An aspartate on a beta strand of the target, a glyoxalase/bleomycin resistance protein/dioxygenase, meets both an aromatic ring and a positive charge from the starting nanobody. Every structure and every change in binding described here is a prediction, not a measurement.

Target sequence: MAGIVFFQTVALDRMVDFYTERLDASVWLEQTGCTILRHENLLLGFCGGDTPETEGMITLFYDDRSGVDEMYDRLEDRAHGSPAVNEEYDIYQFFADDPEGRTLEFQTFLHPIDPY

Starting nanobody: EVQLVESGGGVVQPGGSLRLSCAASGFKIHRDFMYWYRQAAGIERELIASIYGDVDIIYVDSVKGRFTISRDNSENTMYLQMNSLRAEDTGLYYCAKKEVSSSDYYNRGSWQTLVWGQGTLVTVSS

Structure prediction before any mutation:
Amino acid sequence: MAGIVFFQTVALDRMVDFYTERLDASVWLEQTGCTILRHENLLLGFCGGDTPETEGMITLFYDDRSGVDEMYDRLEDRAHGSPAVNEEYDIYQFFADDPEGRTLEFQTFLHPIDPY
Amino acid sequence: EVQLVESGGGVVQPGGSLRLSCAASGFKIHRDFMYWYRQAAGIERELIASIYGDVDIIYVDSVKGRFTISRDNSENTMYLQMNSLRAEDTGLYYCAKKEVSSSDYYNRGSWQTLVWGQGTLVTVSS
Repeated sequence: MAGIVFFQTVALDRMVDFYTERLDASVWLEQTGCTILRHENLLLGFCGGDTPETEGMITLFYDDRSGVDEMYDRLEDRAHGSPAVNEEYDIYQFFADDPEGRTLEFQTFLHPIDPY
Repeated sequence: EVQLVESGGGVVQPGGSLRLSCAASGFKIHRDFMYWYRQAAGIERELIASIYGDVDIIYVDSVKGRFTISRDNSENTMYLQMNSLRAEDTGLYYCAKKEVSSSDYYNRGSWQTLVWGQGTLVTVSS
């Protein structure tokens, strides 16, 4: 059992290219006007439409700081600062934007978390 | 202090052209996503174009091929060249950017809001 989060986009091909090339997502399913991408257990769908849905945040998290640092190396040209500890949440994080300006967060937890 | 000031709006006949400017201060426009929105009477603002870096240029279908977004980094100014204007292009045109400050780079809430200019009115009438 799993879920899919969908966003409307005005640039479907551009979104698919970005997430597959920069974030190592894969195409999971193509539908008329929509593409569903997979990154690990996250299913992320984009559908072509008249306006982009860019509010909200897509967060990817990694086993340790090195995973965050590797993503920063891939996304440095669009990152909003280098990875750093956020003491309020006890995480190690950085932010970037996708090609339509959706906020992406890349982080690792610095405290115990339940199995997922 | 971040400020965005639009100019270049006016009255034009269908098929005409206008060039809008968005002068920015308090940040460098090439380092952030910059947007053009428009608002017709009685509806919500709608995105029409965005630009980030040299390659991330997006247009909504209704303006694609007619409008061109660009910027001049030395003038810290974004432009919107509007050609083949139609009556439905009438409205207030806004430039915008995501709100970011160095002290809030890592706050999840800081990436959810836009900073807006005052708007410039474009009227396309026959």

Numbering runs sequentially along each chain and follows no antibody scheme. Replacements are always in the binder, and each round builds on the incumbent, the best design so far.

## Round 1

Problem: In CDR3, Trp111 rests on target Thr103, and Gln112 hydrogen-bonds to the backbone of target Gly56. What follows from Trp111 to Ile and Gln112 to Trp?

Solution: Computed binding goes down, and the starting design stays. No reliable complex emerges, so blaming the lost ring or hydrogen bond is only a guess.

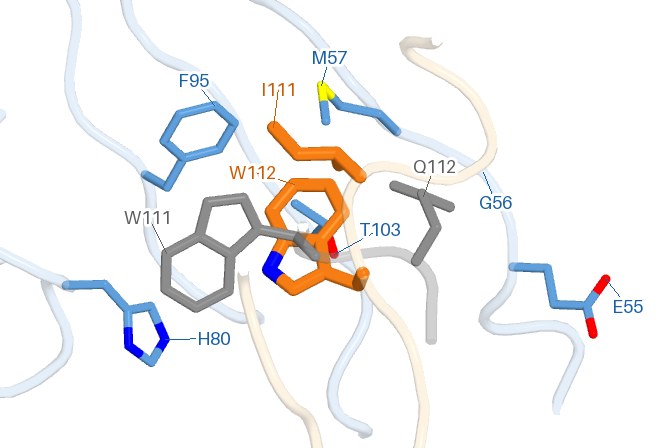
Trp111 to Ile and Gln112 to Trp, with old side chains gray, new ones orange, and target residues, including Gly56 and Thr103, blue. These views use one predicted model apiece and draw its polar contacts as dashes; some don't hold up in repeat predictions, and the text doesn't count them.

## Round 2

Problem: Binder Phe33 in CDR1 lies against target Asp97 through Gly101, while Asp32 and Tyr105 graze target His80 and Phe95, respectively. How do Asp32 to Lys, Phe33 to Tyr and Tyr105 to Gln fare?

Solution: The variant underperforms in silico and cannot be placed with confidence. An added hydroxyl may fit poorly against the target loop, but any of the three replacements could be responsible.

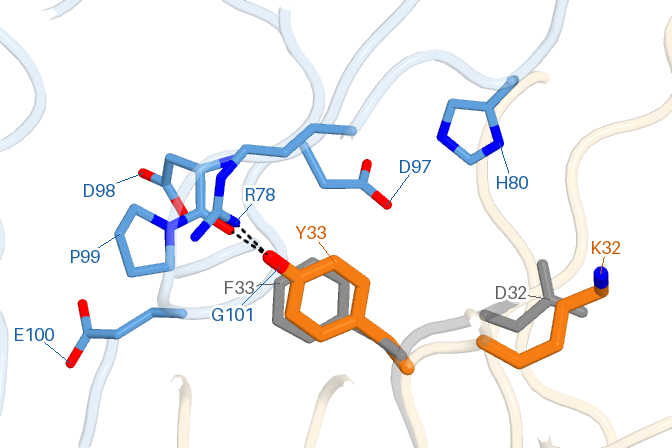
Phe33 to Tyr and Asp32 to Lys near target His80 and Asp97 through Gly101.

## Round 3

Problem: Tyr52 in CDR2 leans on target Arg78 and hydrogen-bonds to the backbone of target Asp77, while Tyr106 in CDR3 touches target Gln93. What do Tyr52 to Phe and Tyr106 to Arg do?

Solution: Computed binding goes up, and both carry forward. Phe52 keeps only the Arg78 contact. Arg106 lies against target Tyr89, forms a salt bridge with target Glu105 and hydrogen-bonds to target Gln107, while binder Asn107 reaches target Glu88 and Tyr89. A positive charge probably suits this acidic patch, though neither replacement is tested alone.

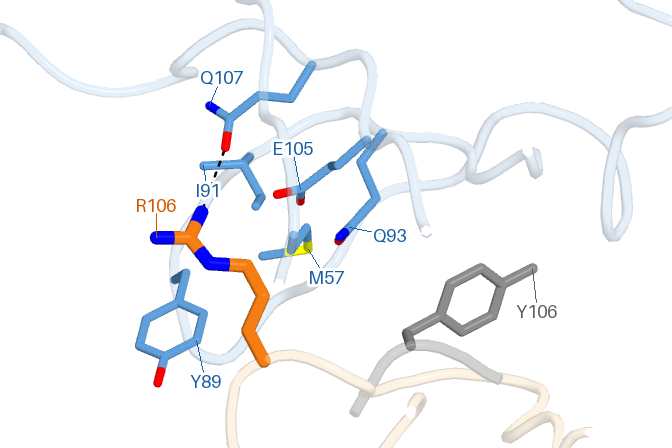
Tyr106 to Arg among target Tyr89, Gln93, Glu105 and Gln107.

## Round 4

Problem: Lys98 in CDR3 pairs with target Asp97 and hydrogen-bonds to target Gly101 and Thr103. Binder Gln112 touches target Glu55 and bonds to the backbone of target Thr54 and Gly56. What comes of Lys98 to Arg and Gln112 to Arg?

Solution: The pair is expected to hurt and is dropped. There is no trustworthy structure to explain why.

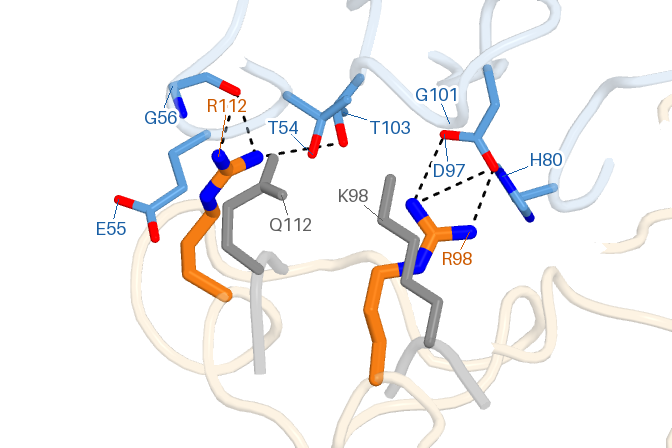
Lys98 to Arg and Gln112 to Arg near target Thr54, Asp97 and Thr103.

## Round 5

Problem: Asp104 in CDR3 only brushes target Asn86, and binder Gln112 holds the target loop from Thr54 to Gly56. What about Asp104 to Tyr with Gln112 to Arg?

Solution: Computed binding is essentially unchanged, so the incumbent stays. Arg112 hydrogen-bonds to target Thr54, Tyr104 finds no lasting partner, and packing on target Phe95 and Tyr89 is lost elsewhere. Gains and losses may cancel.

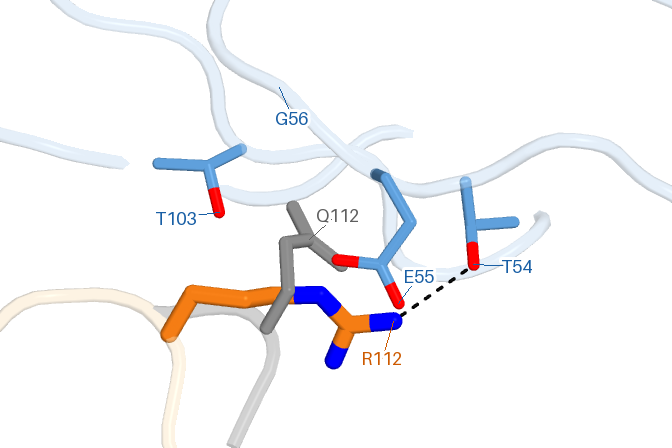
Gln112 to Arg beside target Thr54, Glu55, Gly56 and Thr103.

## Round 6

Problem: Binder Lys98, Asp104 and Gln112 still meet target Asp97, Asn86 and the Thr54 loop, respectively. What if Lys98 to Arg, Asp104 to Tyr and Gln112 to Arg come together?

Solution: The variant is predicted to bind more tightly and becomes the incumbent. The binder shifts. Arg98 holds target Asp97 and Gly101, Tyr104 packs against and hydrogen-bonds to target Thr103, and Arg112 bonds to target Thr54, Gly101 and Thr103. Binder Arg108 takes over the Glu105 salt bridge from Arg106, and binder Tyr105 bonds to target His80. Since neither preceding pair helps, these replacements appear to depend on one another, perhaps through the new orientation.

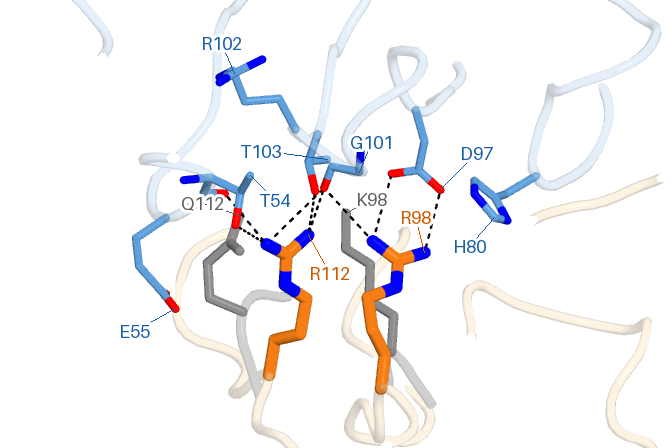
Lys98 to Arg and Gln112 to Arg with target Thr54, Asp97, Gly101 and Thr103.

## Round 7

Problem: Binder Tyr105 sits against target His80 and Phe95, and binder Arg108 engages target Glu105 and Gln107. What happens with Tyr105 to Gln and Arg108 to Tyr?

Solution: Computed binding goes down sharply, and the incumbent stands. The binder moves, Gln105 scarcely reaches Phe95, and Tyr108 has no stable partner. Although binder Arg106 regains Glu105, this apparently cannot offset the lost packing and hydrogen bonds.

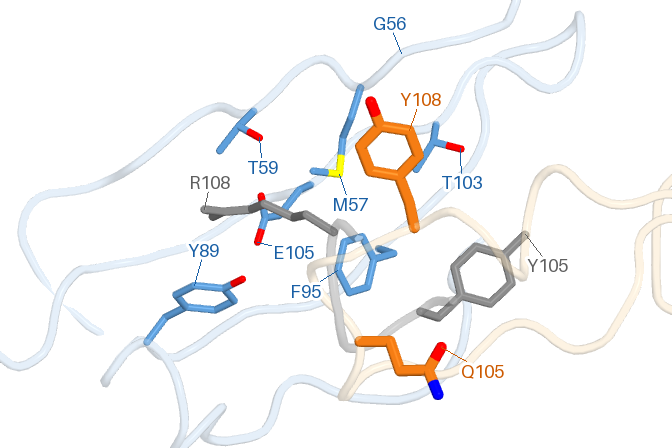
Tyr105 to Gln and Arg108 to Tyr near target Tyr89, Phe95 and Glu105.

## Round 8

Problem: Ile57 in CDR2 grazes target Arg14, Ser103 in CDR3 has no regular partner, and the backbone of Arg106 bonds to target Asn86. How do Ile57 to Glu, Ser103 to Glu and Arg106 to Tyr fare?

Solution: They underperform badly in silico and are discarded. No convincing complex forms. Adding two acids while removing a positive charge may repel this largely acidic site.

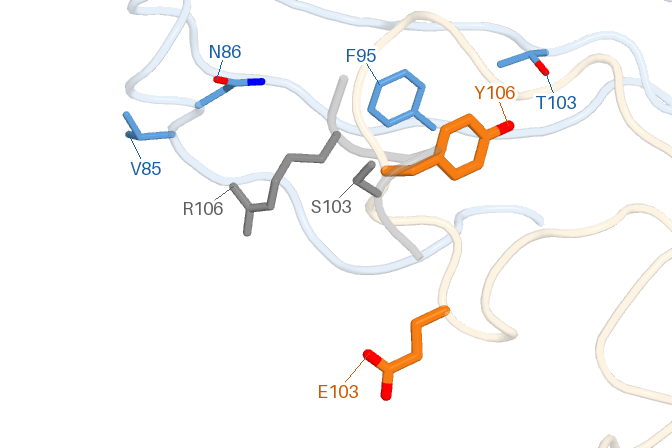
Arg106 to Tyr and Ser103 to Glu near target Asn86, Phe95 and Thr103.

## Round 9

Problem: Asp54 in CDR2 makes no lasting contact, and binder Arg106 holds target Asn86 through its backbone. Do Asp54 to Glu and Arg106 to Ser matter?

Solution: The variant is predicted to bind more weakly and is set aside. Ser106 keeps the backbone bond and Glu54 stays unengaged, so the contacts offer no explanation. The lost positive charge may contribute.

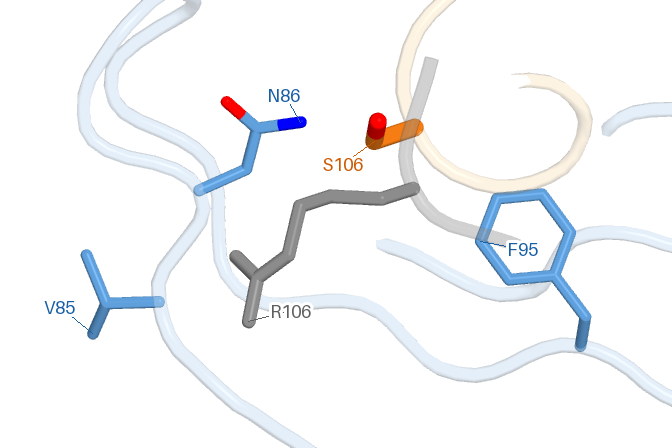
Arg106 to Ser beside target Val85, Asn86 and Phe95.

## Round 10

Problem: In CDR2, Asp56 forms salt bridges with target Arg14 and Arg78 and touches target Pro99, while Tyr59 skims target Val10. What results from Asp56 to Tyr and Tyr59 to Leu?

Solution: These replacements are expected to hurt greatly, and neither is kept. The binder's placement is uncertain, but removing the acid that faces the target arginines is a plausible cause.

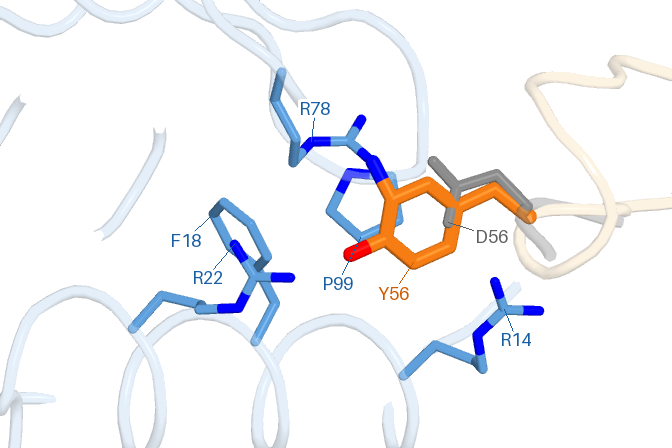
Asp56 to Tyr near target Arg14, Arg78 and Pro99.

## Round 11

Problem: Binder Phe33 covers target Asp97 and Pro99 through Gly101, and Val55 in CDR2 brushes target Arg14. What do Phe33 to Lys and Val55 to Gln bring?

Solution: Computed binding goes down steeply, leaving the incumbent in place. No dependable structure results. Even near acids, a flexible lysine probably cannot replace the flat packing surface of a ring, though Gln55 may share the blame.

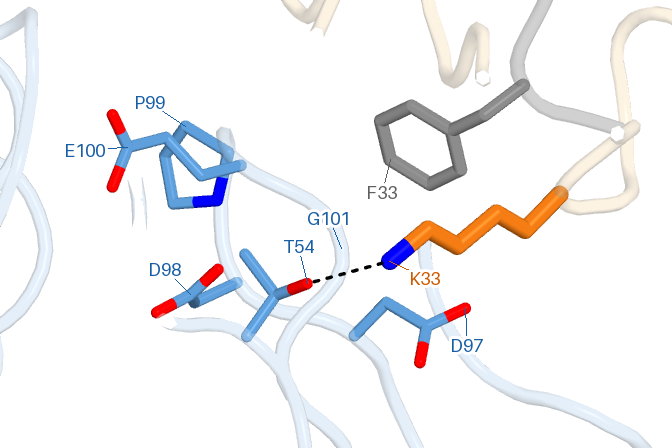
Phe33 to Lys against target Asp97 through Gly101.

## Round 12

Problem: Arg31 in CDR1 has no steady partner, and binder Val55 lies at the fringe of target Arg14. What about Arg31 to Lys and Val55 to Asp?

Solution: The pair outperforms the incumbent in silico and carries forward. Lys31 remains free and Asp55 only grazes Arg14, so direct contacts do not explain the gain. Longer-range attraction to the target arginines is one possibility.

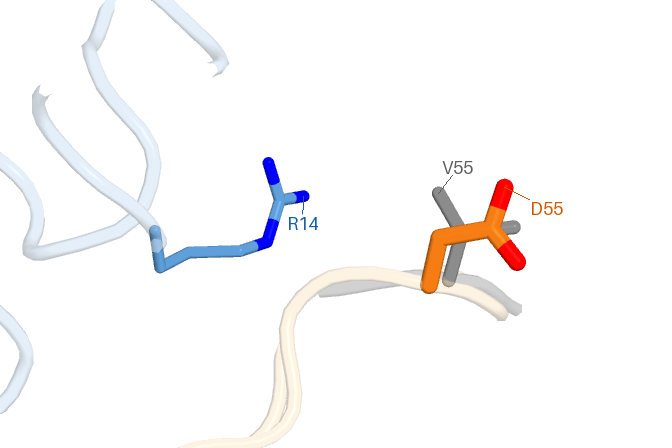
Val55 to Asp beside target Arg14.

## Round 13

Problem: Neither Ile57 in CDR2 nor Ser110 in CDR3 now touches the target consistently. What follows from Ile57 to Ala and Ser110 to Gly?

Solution: They are expected to help, and both are kept. Ala57 just reaches target Arg14, and Gly110 stays unengaged. Binder Asp55 now pairs with target Arg78, and binder Ile58 rests on Arg14. Binder Asp56 trades its salt bridges and its contact with target Pro99 for a backbone bond to Arg14. Smaller side chains may let the loops settle differently.

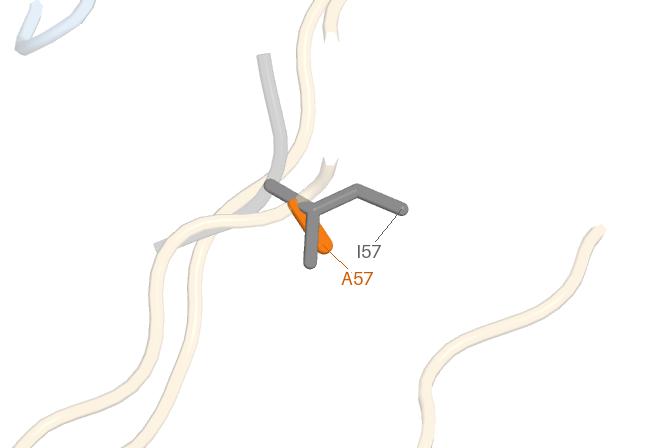
Ile57 to Ala, with no target residue near enough to draw.

## Round 14

Problem: In CDR3, Trp111 and Thr113 lack stable target contacts at this stage. How do Trp111 to Lys and Thr113 to Tyr fare?

Solution: Computed binding holds about level, and the incumbent remains. Neither new side chain engages the target, which probably explains the tolerance. Between them, Arg112 loses its bond to target Thr103 but gains packing against target Thr54.

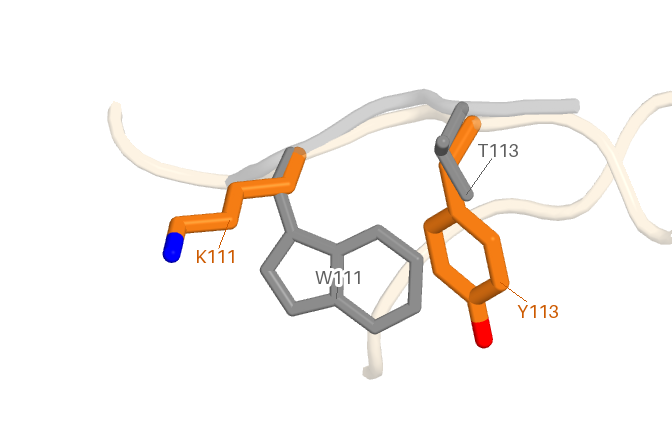
Trp111 to Lys and Thr113 to Tyr, with no target residue close enough to show.

## Round 15

Problem: Binder Tyr105 hydrogen-bonds to target His80 and Asp97 and lies against target Phe95, while binder Arg106 holds target Asn86. What happens with Tyr105 to His and Arg106 to Val?

Solution: The variant is predicted to bind far more weakly and is dropped. Both new residues make only glancing contacts, and binder Tyr104 lets go of target Thr103. The shorter side chains seem to loosen this whole stretch of CDR3.

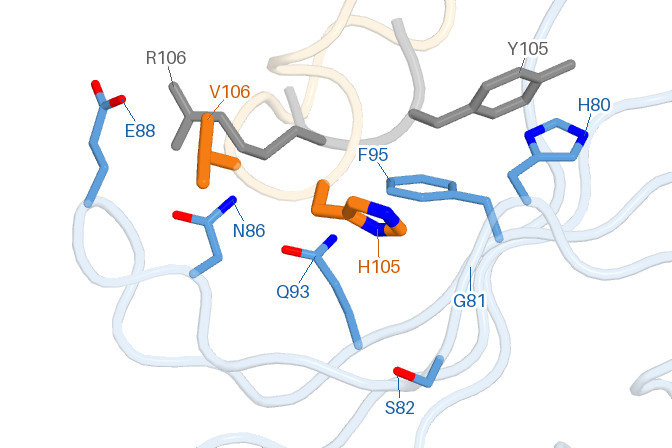
Tyr105 to His and Arg106 to Val near target His80, Asn86 and Phe95.

## What the target wants

The best design comes from round 13 and is predicted to bind far more tightly than the start. It carries Lys31, Phe52, Asp55, Ala57, Arg98, Tyr104, Arg106, Gly110 and Arg112.

Final nanobody: EVQLVESGGGVVQPGGSLRLSCAASGFKIHKDFMYWYRQAAGIERELIASIFGDDDAIYVDSVKGRFTISRDNSENTMYLQMNSLRAEDTGLYYCAKREVSSSYYRNRGGWRTLVWGQGTLVTVSS

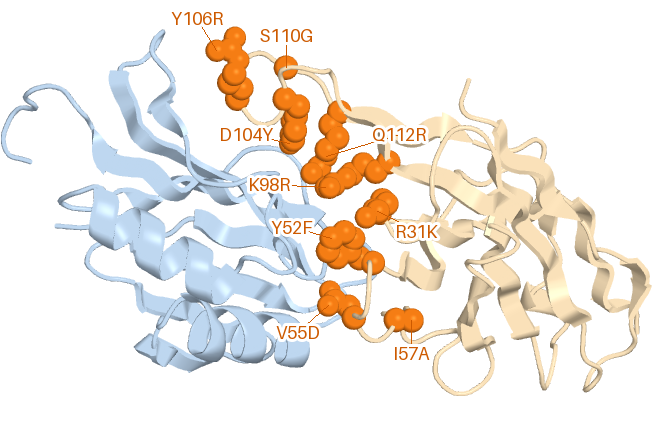
The final complex, with the target pale blue, the binder pale orange, and side chains that differ from the start as orange spheres.

The predictions favor a CDR3 rich in arginine and tyrosine. Binder Arg98 and Arg108 pair with target Asp97 and Glu105, Arg112 bonds to target Thr54, Gly101 and Thr103, and Arg106 rests on target Asn86. Binder Tyr104 and Tyr105 each supply a ring and a hydrogen-bonding group, around target Thr103 and His80.

Elsewhere, they favor phenylalanine at binder position 33 against the target's Asp97 to Gly101 stretch, and acids at binder positions 55 and 56 facing target Arg78 and Arg14, with Phe52 and Ile58 packing alongside. Small residues suit binder positions 57 and 110, while 111 and 113 tolerate change in the final design.

They disfavor replacing binder Phe33 or Tyr105, removing arginine from 106 or 108, and putting a bulky neutral residue at 56. Because every round combines replacements, these preferences are inferences, and a replacement that fails in one combination may be expected to help in another.